User: The target is a DUF4280 domain-containing protein, with this sequence: MPQEVVSGAMLMCSFGLVPGVLNVLPLNKAMTGGPPAANIMDHVPMVNIMPFGMCICPANPTVAAATAAAMGVLTPMPCIPVTTAPWTPGSPTVMIGNMPALNNTSICMCTWGGVIQITFPGQVTVQEP

The starting design is a 76-residue minibinder: MSDNQLMEALEEFAELFIEELGEIEAEHGYSPARMMAYMMEFTRGMVEIVMRNDSEEDLRRELRDYFDRFFARVRQ

Where does it sit on the target?

Advisor: Its two helices lie against a surface made mostly of loops and rich in nonpolar residues, including the target's Val44, Pro45, Met46, Val47 and Ile80. Every structure and effect on binding described here is a computed estimate, not a measurement.

User: The first step changes the binder by p.Ile18Trp/p.Tyr30Gln. What happens?

Advisor: Binder Ile18, in helix 1, rests on target Pro45 and Ile80, while Tyr30, in the binder's loop, meets target Met77. The pair gives a predicted loss. No reliable pose emerges; tryptophan may be too bulky, but either change could be responsible.

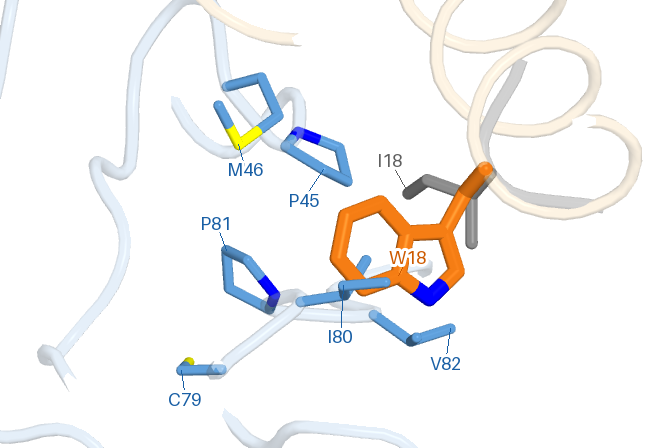
The p.Ile18Trp variant laid onto the earlier pose, with the old side chain gray, the new one orange, and target residues including Pro45 and Ile80 blue. The close-ups each come from a single predicted structure, whose polar contacts are dashed; some don't hold up in repeat predictions, and the text doesn't count them.

User: What about p.Ile18Val/p.Thr43Ile?

Advisor: This alters the same isoleucine along with binder Thr43, which sits in helix 2 against target Met46 and Val47. The result is a predicted loss relative to the start. The placement is uncertain, so I can only suggest that valine leaves a gap or the new isoleucine crowds its neighbours.

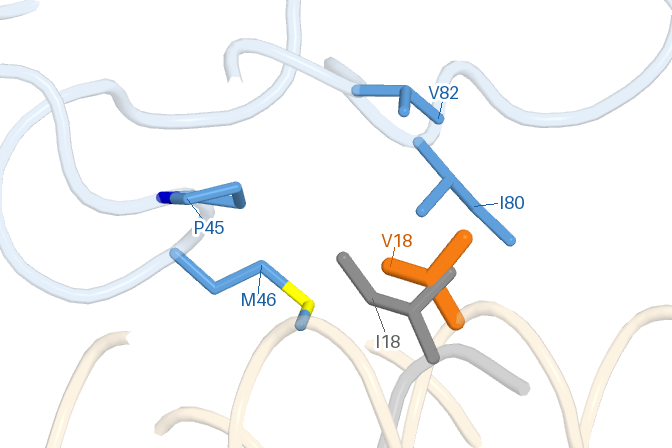
The p.Ile18Val change beside target Pro45, Met46, Ile80 and Val82.

User: And p.Ile18Leu alone?

Advisor: The side chain facing target Pro45 and Ile80 keeps its size but branches differently. A predicted loss follows, without a dependable pose. Since both residues are nonpolar, shape probably matters here.

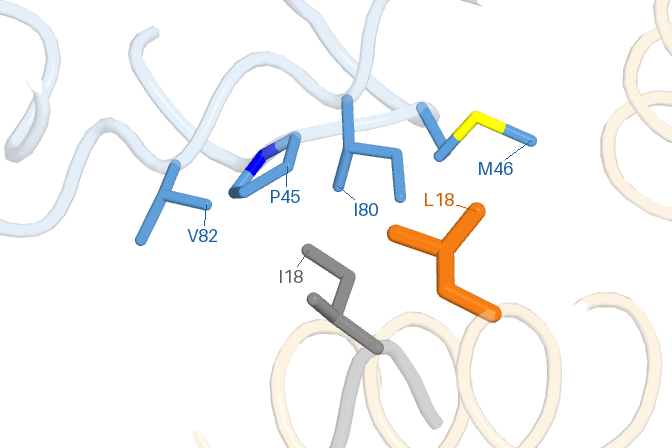
The p.Ile18Leu change with target Pro45, Met46, Ile80 and Val82.

User: What does p.Met7Ala do?

Advisor: Binder Met7, early in helix 1, leans on target Val44. Shortening it brings a predicted loss. The new arrangement is unclear, though alanine presumably cannot reach the surface that methionine covers.

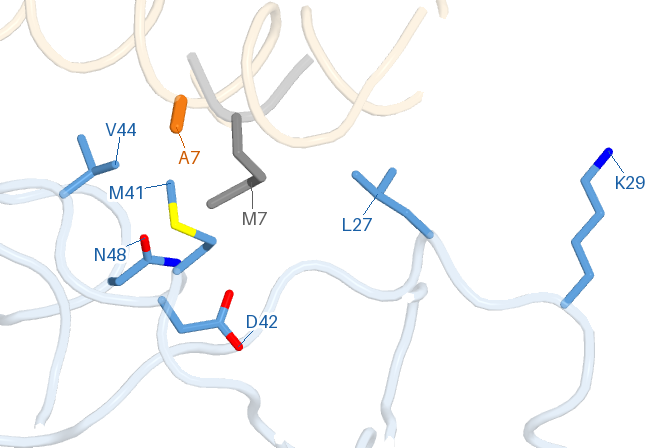
The p.Met7Ala change near target Leu27, Met41 and Val44.

User: How does p.Tyr30Leu/p.Thr43Glu fare?

Advisor: It replaces the binder residues touching target Met77 and the Met46 and Val47 patch, and comes out as a predicted loss. There is no trustworthy pose. Burying a charged glutamate against nonpolar residues could be costly, but this step does not separate the changes.

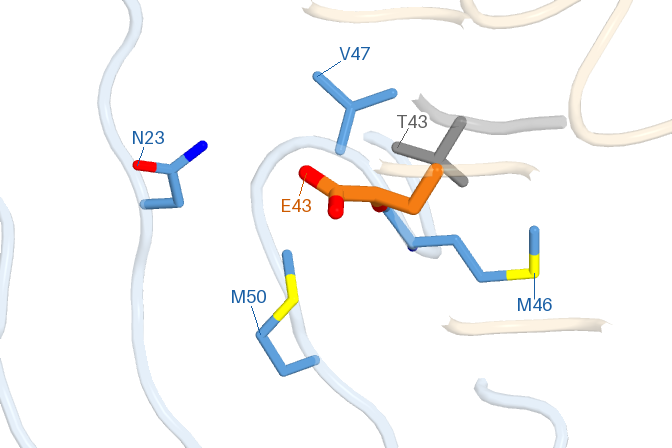
The p.Thr43Glu change with target Asn23, Met46, Val47 and Met50.

User: And p.Glu11Asp/p.Ala14Gly?

Advisor: In helix 1, binder Glu11 grazes target His43, Val44 and Thr84, and binder Ala14 grazes target Val44 and Pro45. Together the changes produce a predicted loss. The contacts are unresolved, but both replacements generally favor helices less, which may unsettle this segment.

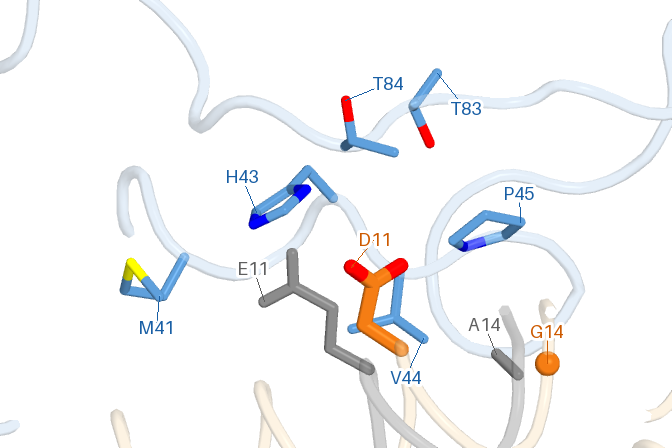
The p.Glu11Asp/p.Ala14Gly changes near target His43, Val44, Pro45 and Thr84.

User: What follows from p.Val47Ala in the binder?

Advisor: The binder's Val47, in helix 2, touches target Leu25. Trimming it means a predicted loss. Less nonpolar coverage is a plausible cause, although the model cannot place this variant with confidence.

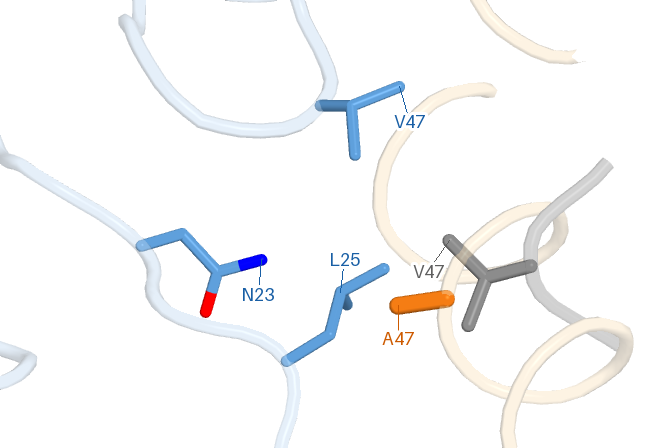
The binder's p.Val47Ala change opposite target Asn23, Leu25 and Val47.

User: What about p.Leu21Phe/p.Met36Ala?

Advisor: Binder Leu21, in helix 1, only brushes target Ile80, and binder Met36, in helix 2, lies on target Pro51. The prediction is essentially unchanged, so the start remains the current lead. With no settled pose, I cannot tell whether both changes are harmless or their effects cancel.

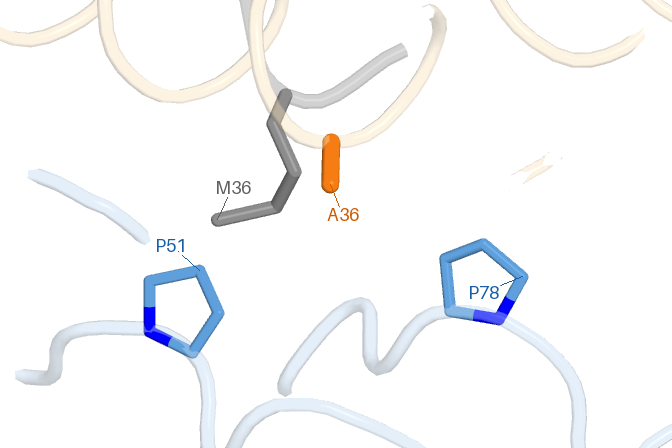
The p.Met36Ala change beside target Pro51 and Pro78.

User: And p.Leu10Arg?

Advisor: Binder Leu10, in helix 1, makes glancing contact with target Leu25, Val44 and Val47. Arginine there causes a predicted loss. Its position is uncertain, but a long, charged side chain probably suits those greasy neighbours poorly.

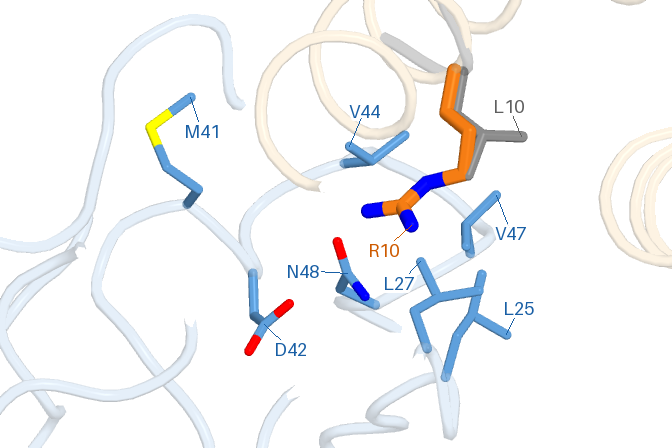
The p.Leu10Arg variant laid onto the earlier pose, near target Leu25, Val44 and Val47.

User: What does p.Gly22Ile do?

Advisor: Binder Gly22, in helix 1, has no consistent contact with the target. Replacing it yields a large predicted gain, and this variant becomes the current lead. Ile22 nestles against target Pro61, Ile80 and Trp112, probably filling a nonpolar hollow that glycine leaves empty, and perhaps steadying the helix too.

Elsewhere, binder Tyr30, Pro32 and Met35 pick up target Ala65, Met77 and Thr62, respectively. Binder Met36 lets go of target Pro51, and binder Val47 of target Leu25.

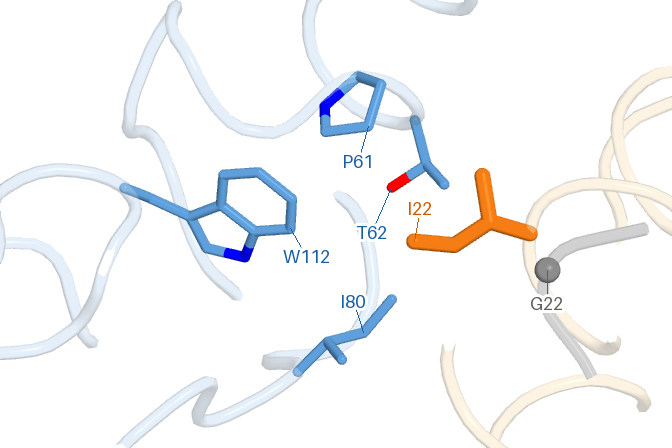
The p.Gly22Ile change with target Pro61, Thr62, Ile80 and Trp112.

User: On that background, how does p.Tyr30Val/p.Thr43Tyr do?

Advisor: Binder Tyr30 now lies across target Thr62, Ala65 and Met77, while binder Thr43 still meets target Met46 and Val47. This step is a large predicted loss. Val30 hardly reaches target Met77. Tyr43 keeps the threonine's partners, adds target Met50 and hydrogen-bonds to target Asn23, and binder Glu25 gains target Thr62. Added contacts thus guarantee nothing: the ring at position 43 may strain the fit, or valine may suit the loop poorly.

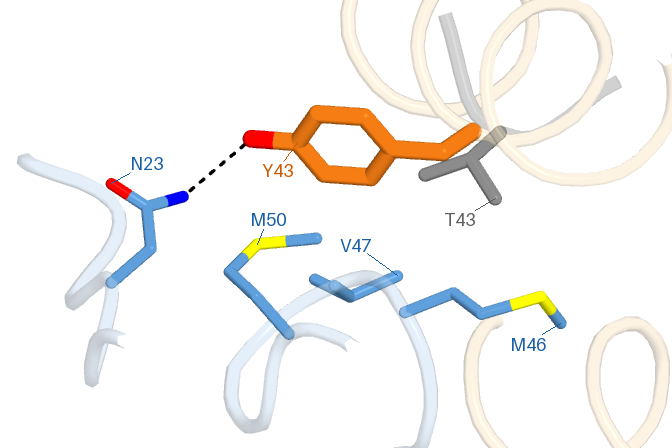
The p.Thr43Tyr change among target Asn23, Met46, Val47 and Met50.

User: And p.Met51Asp?

Advisor: Binder Met51, in helix 2, touches target Pro26. There is no clear predicted gain or loss, and the change is not kept. Aspartate finds no lasting partner, which suggests that this peripheral contact contributes little.

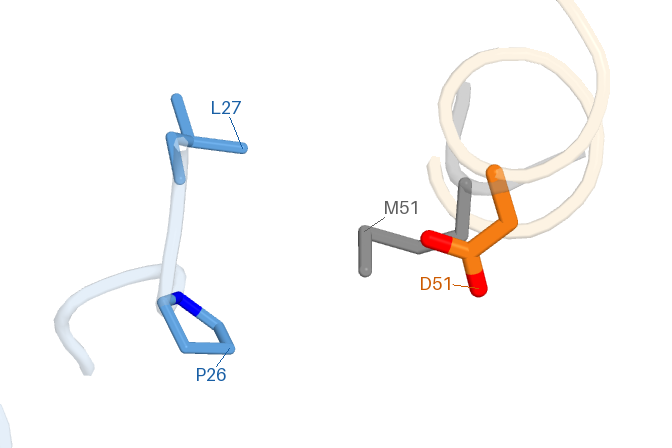
The p.Met51Asp change near target Pro26 and Leu27.

User: What about p.Ala14Gly/p.Tyr30Phe?

Advisor: In the current lead, Ala14 sits against target Pro45, and Tyr30 against target Thr62, Ala65 and Met77. A large predicted loss results. Neither replacement holds a stable contact with the target. Glycine removes a methyl group and may loosen the helix, consistent with the earlier loss involving it, but it is never tested alone.

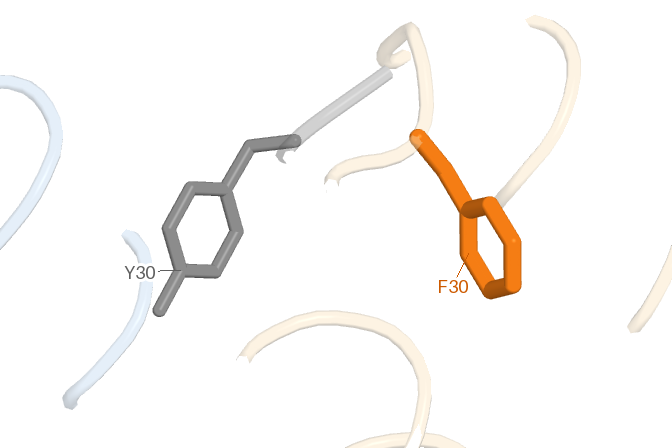
The p.Tyr30Phe change with the old binder laid onto the new pose and no target residue near enough to draw.

User: How does p.Glu11Gln/p.Thr43Gly compare?

Advisor: Binder Glu11 now rests on target Val44, and binder Thr43 on target Met46 and Val47. The pair delivers a predicted gain, and both changes join Ile22 in the current lead. Gln11 contacts target His43 and Val44 and hydrogen-bonds to the backbone of target Thr83, while Gly43 just skims the threonine's former partners. Binder Asn4, Leu10 and Met36 also engage target Met99, Val44 and Pro51, respectively.

Glutamine's amide can donate a hydrogen bond, unlike charged glutamate, and glycine may give helix 2 room to settle. Either or both could explain the gain.

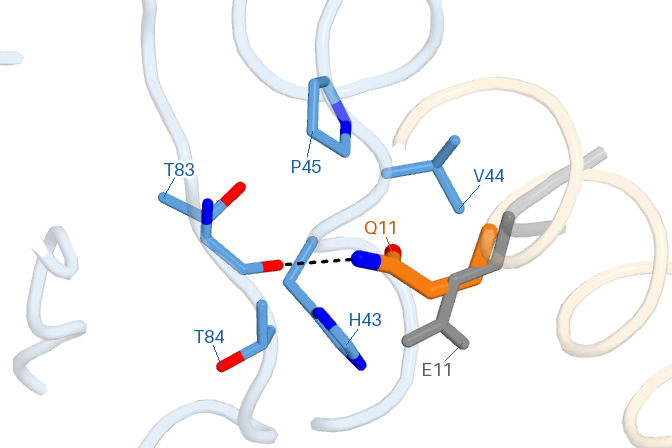
The p.Glu11Gln change beside target His43, Val44, Thr83 and Thr84.

User: And p.Leu10Thr?

Advisor: Binder Leu10 is now seated on target Val44. The prediction stays about level, so the current lead keeps leucine. Thr10 only brushes target Val44 and Val47, but binder Met7 gains target Leu25 and Leu27, and binder Asn4 hydrogen-bonds to the backbone of target Gly97. These adjustments may compensate, and a small, neutral residue seems easier to accommodate here than arginine.

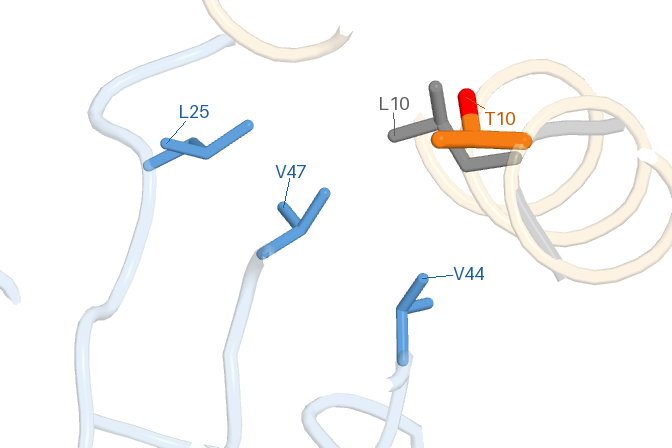
The p.Leu10Thr change with target Leu25, Val44 and Val47.

User: What does p.Asn4Arg/p.Tyr30Leu do?

Advisor: Binder Asn4, near the start of helix 1, touches target Met99, and binder Tyr30 covers target Thr62, Ala65 and Met77. The outcome is a predicted gain, and both changes enter the current lead.

Arg4 merely grazes target Met41, and Leu30 has no regular target partner. Binder Met7 gains target Met41 and binder Glu25 gains target Thr62, while binder Pro32 and Met35 lose target Met77 and Thr62, respectively. These contacts do not clearly explain the gain. Leu30 also appears in an earlier losing pair, so neither change can take the credit alone.

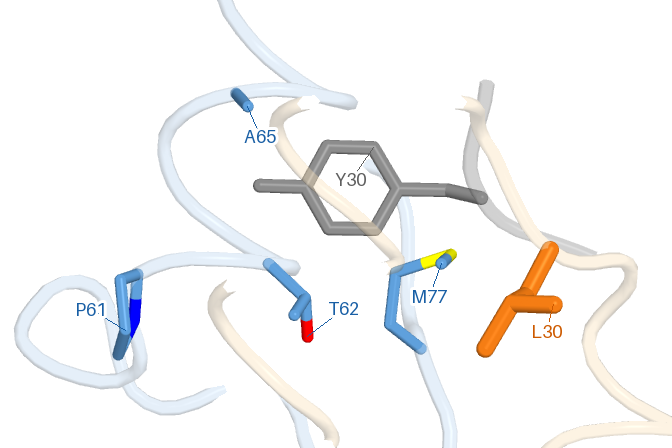
The p.Tyr30Leu change with target Pro61, Thr62, Ala65 and Met77.

User: Which design ranks highest overall?

Advisor: The one carrying p.Asn4Arg/p.Glu11Gln/p.Gly22Ile/p.Tyr30Leu/p.Thr43Gly, which shows a large predicted gain over the start and a confidently modelled interface. Its sequence is: MSDRQLMEALQEFAELFIEELIEIEAEHGLSPARMMAYMMEFGRGMVEIVMRNDSEEDLRRELRDYFDRFFARVRQ

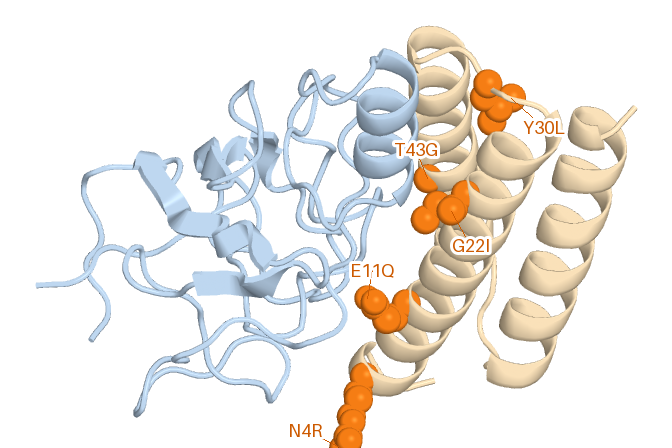
The whole final complex, with the target pale blue, the binder pale orange, and side chains that differ from the start as orange spheres.

User: What does this target want from a binder?

Advisor: The predictions favor closely fitted nonpolar side chains around target Pro45, Met46 and Ile80. The clearest evidence is for isoleucine at binder position 22, reaching target Pro61, Ile80 and Trp112, and at position 18, where even leucine falls short. Binder Met7 and Val47 are each preferred to alanine. Binder Phe17 and the methionines at positions 35, 36, 39 and 40 extend the modelled nonpolar face, though none is tested alone.

More tentatively, because the evidence comes from pairs, the predictions favor a binder with alanine at 14, glutamine at 11 to bond with the target backbone, and very little side chain at 43. Position 30 depends on context, and position 51 appears tolerant. They argue against glycine at 14 or 22, arginine at 10, and bulky or charged residues at 43.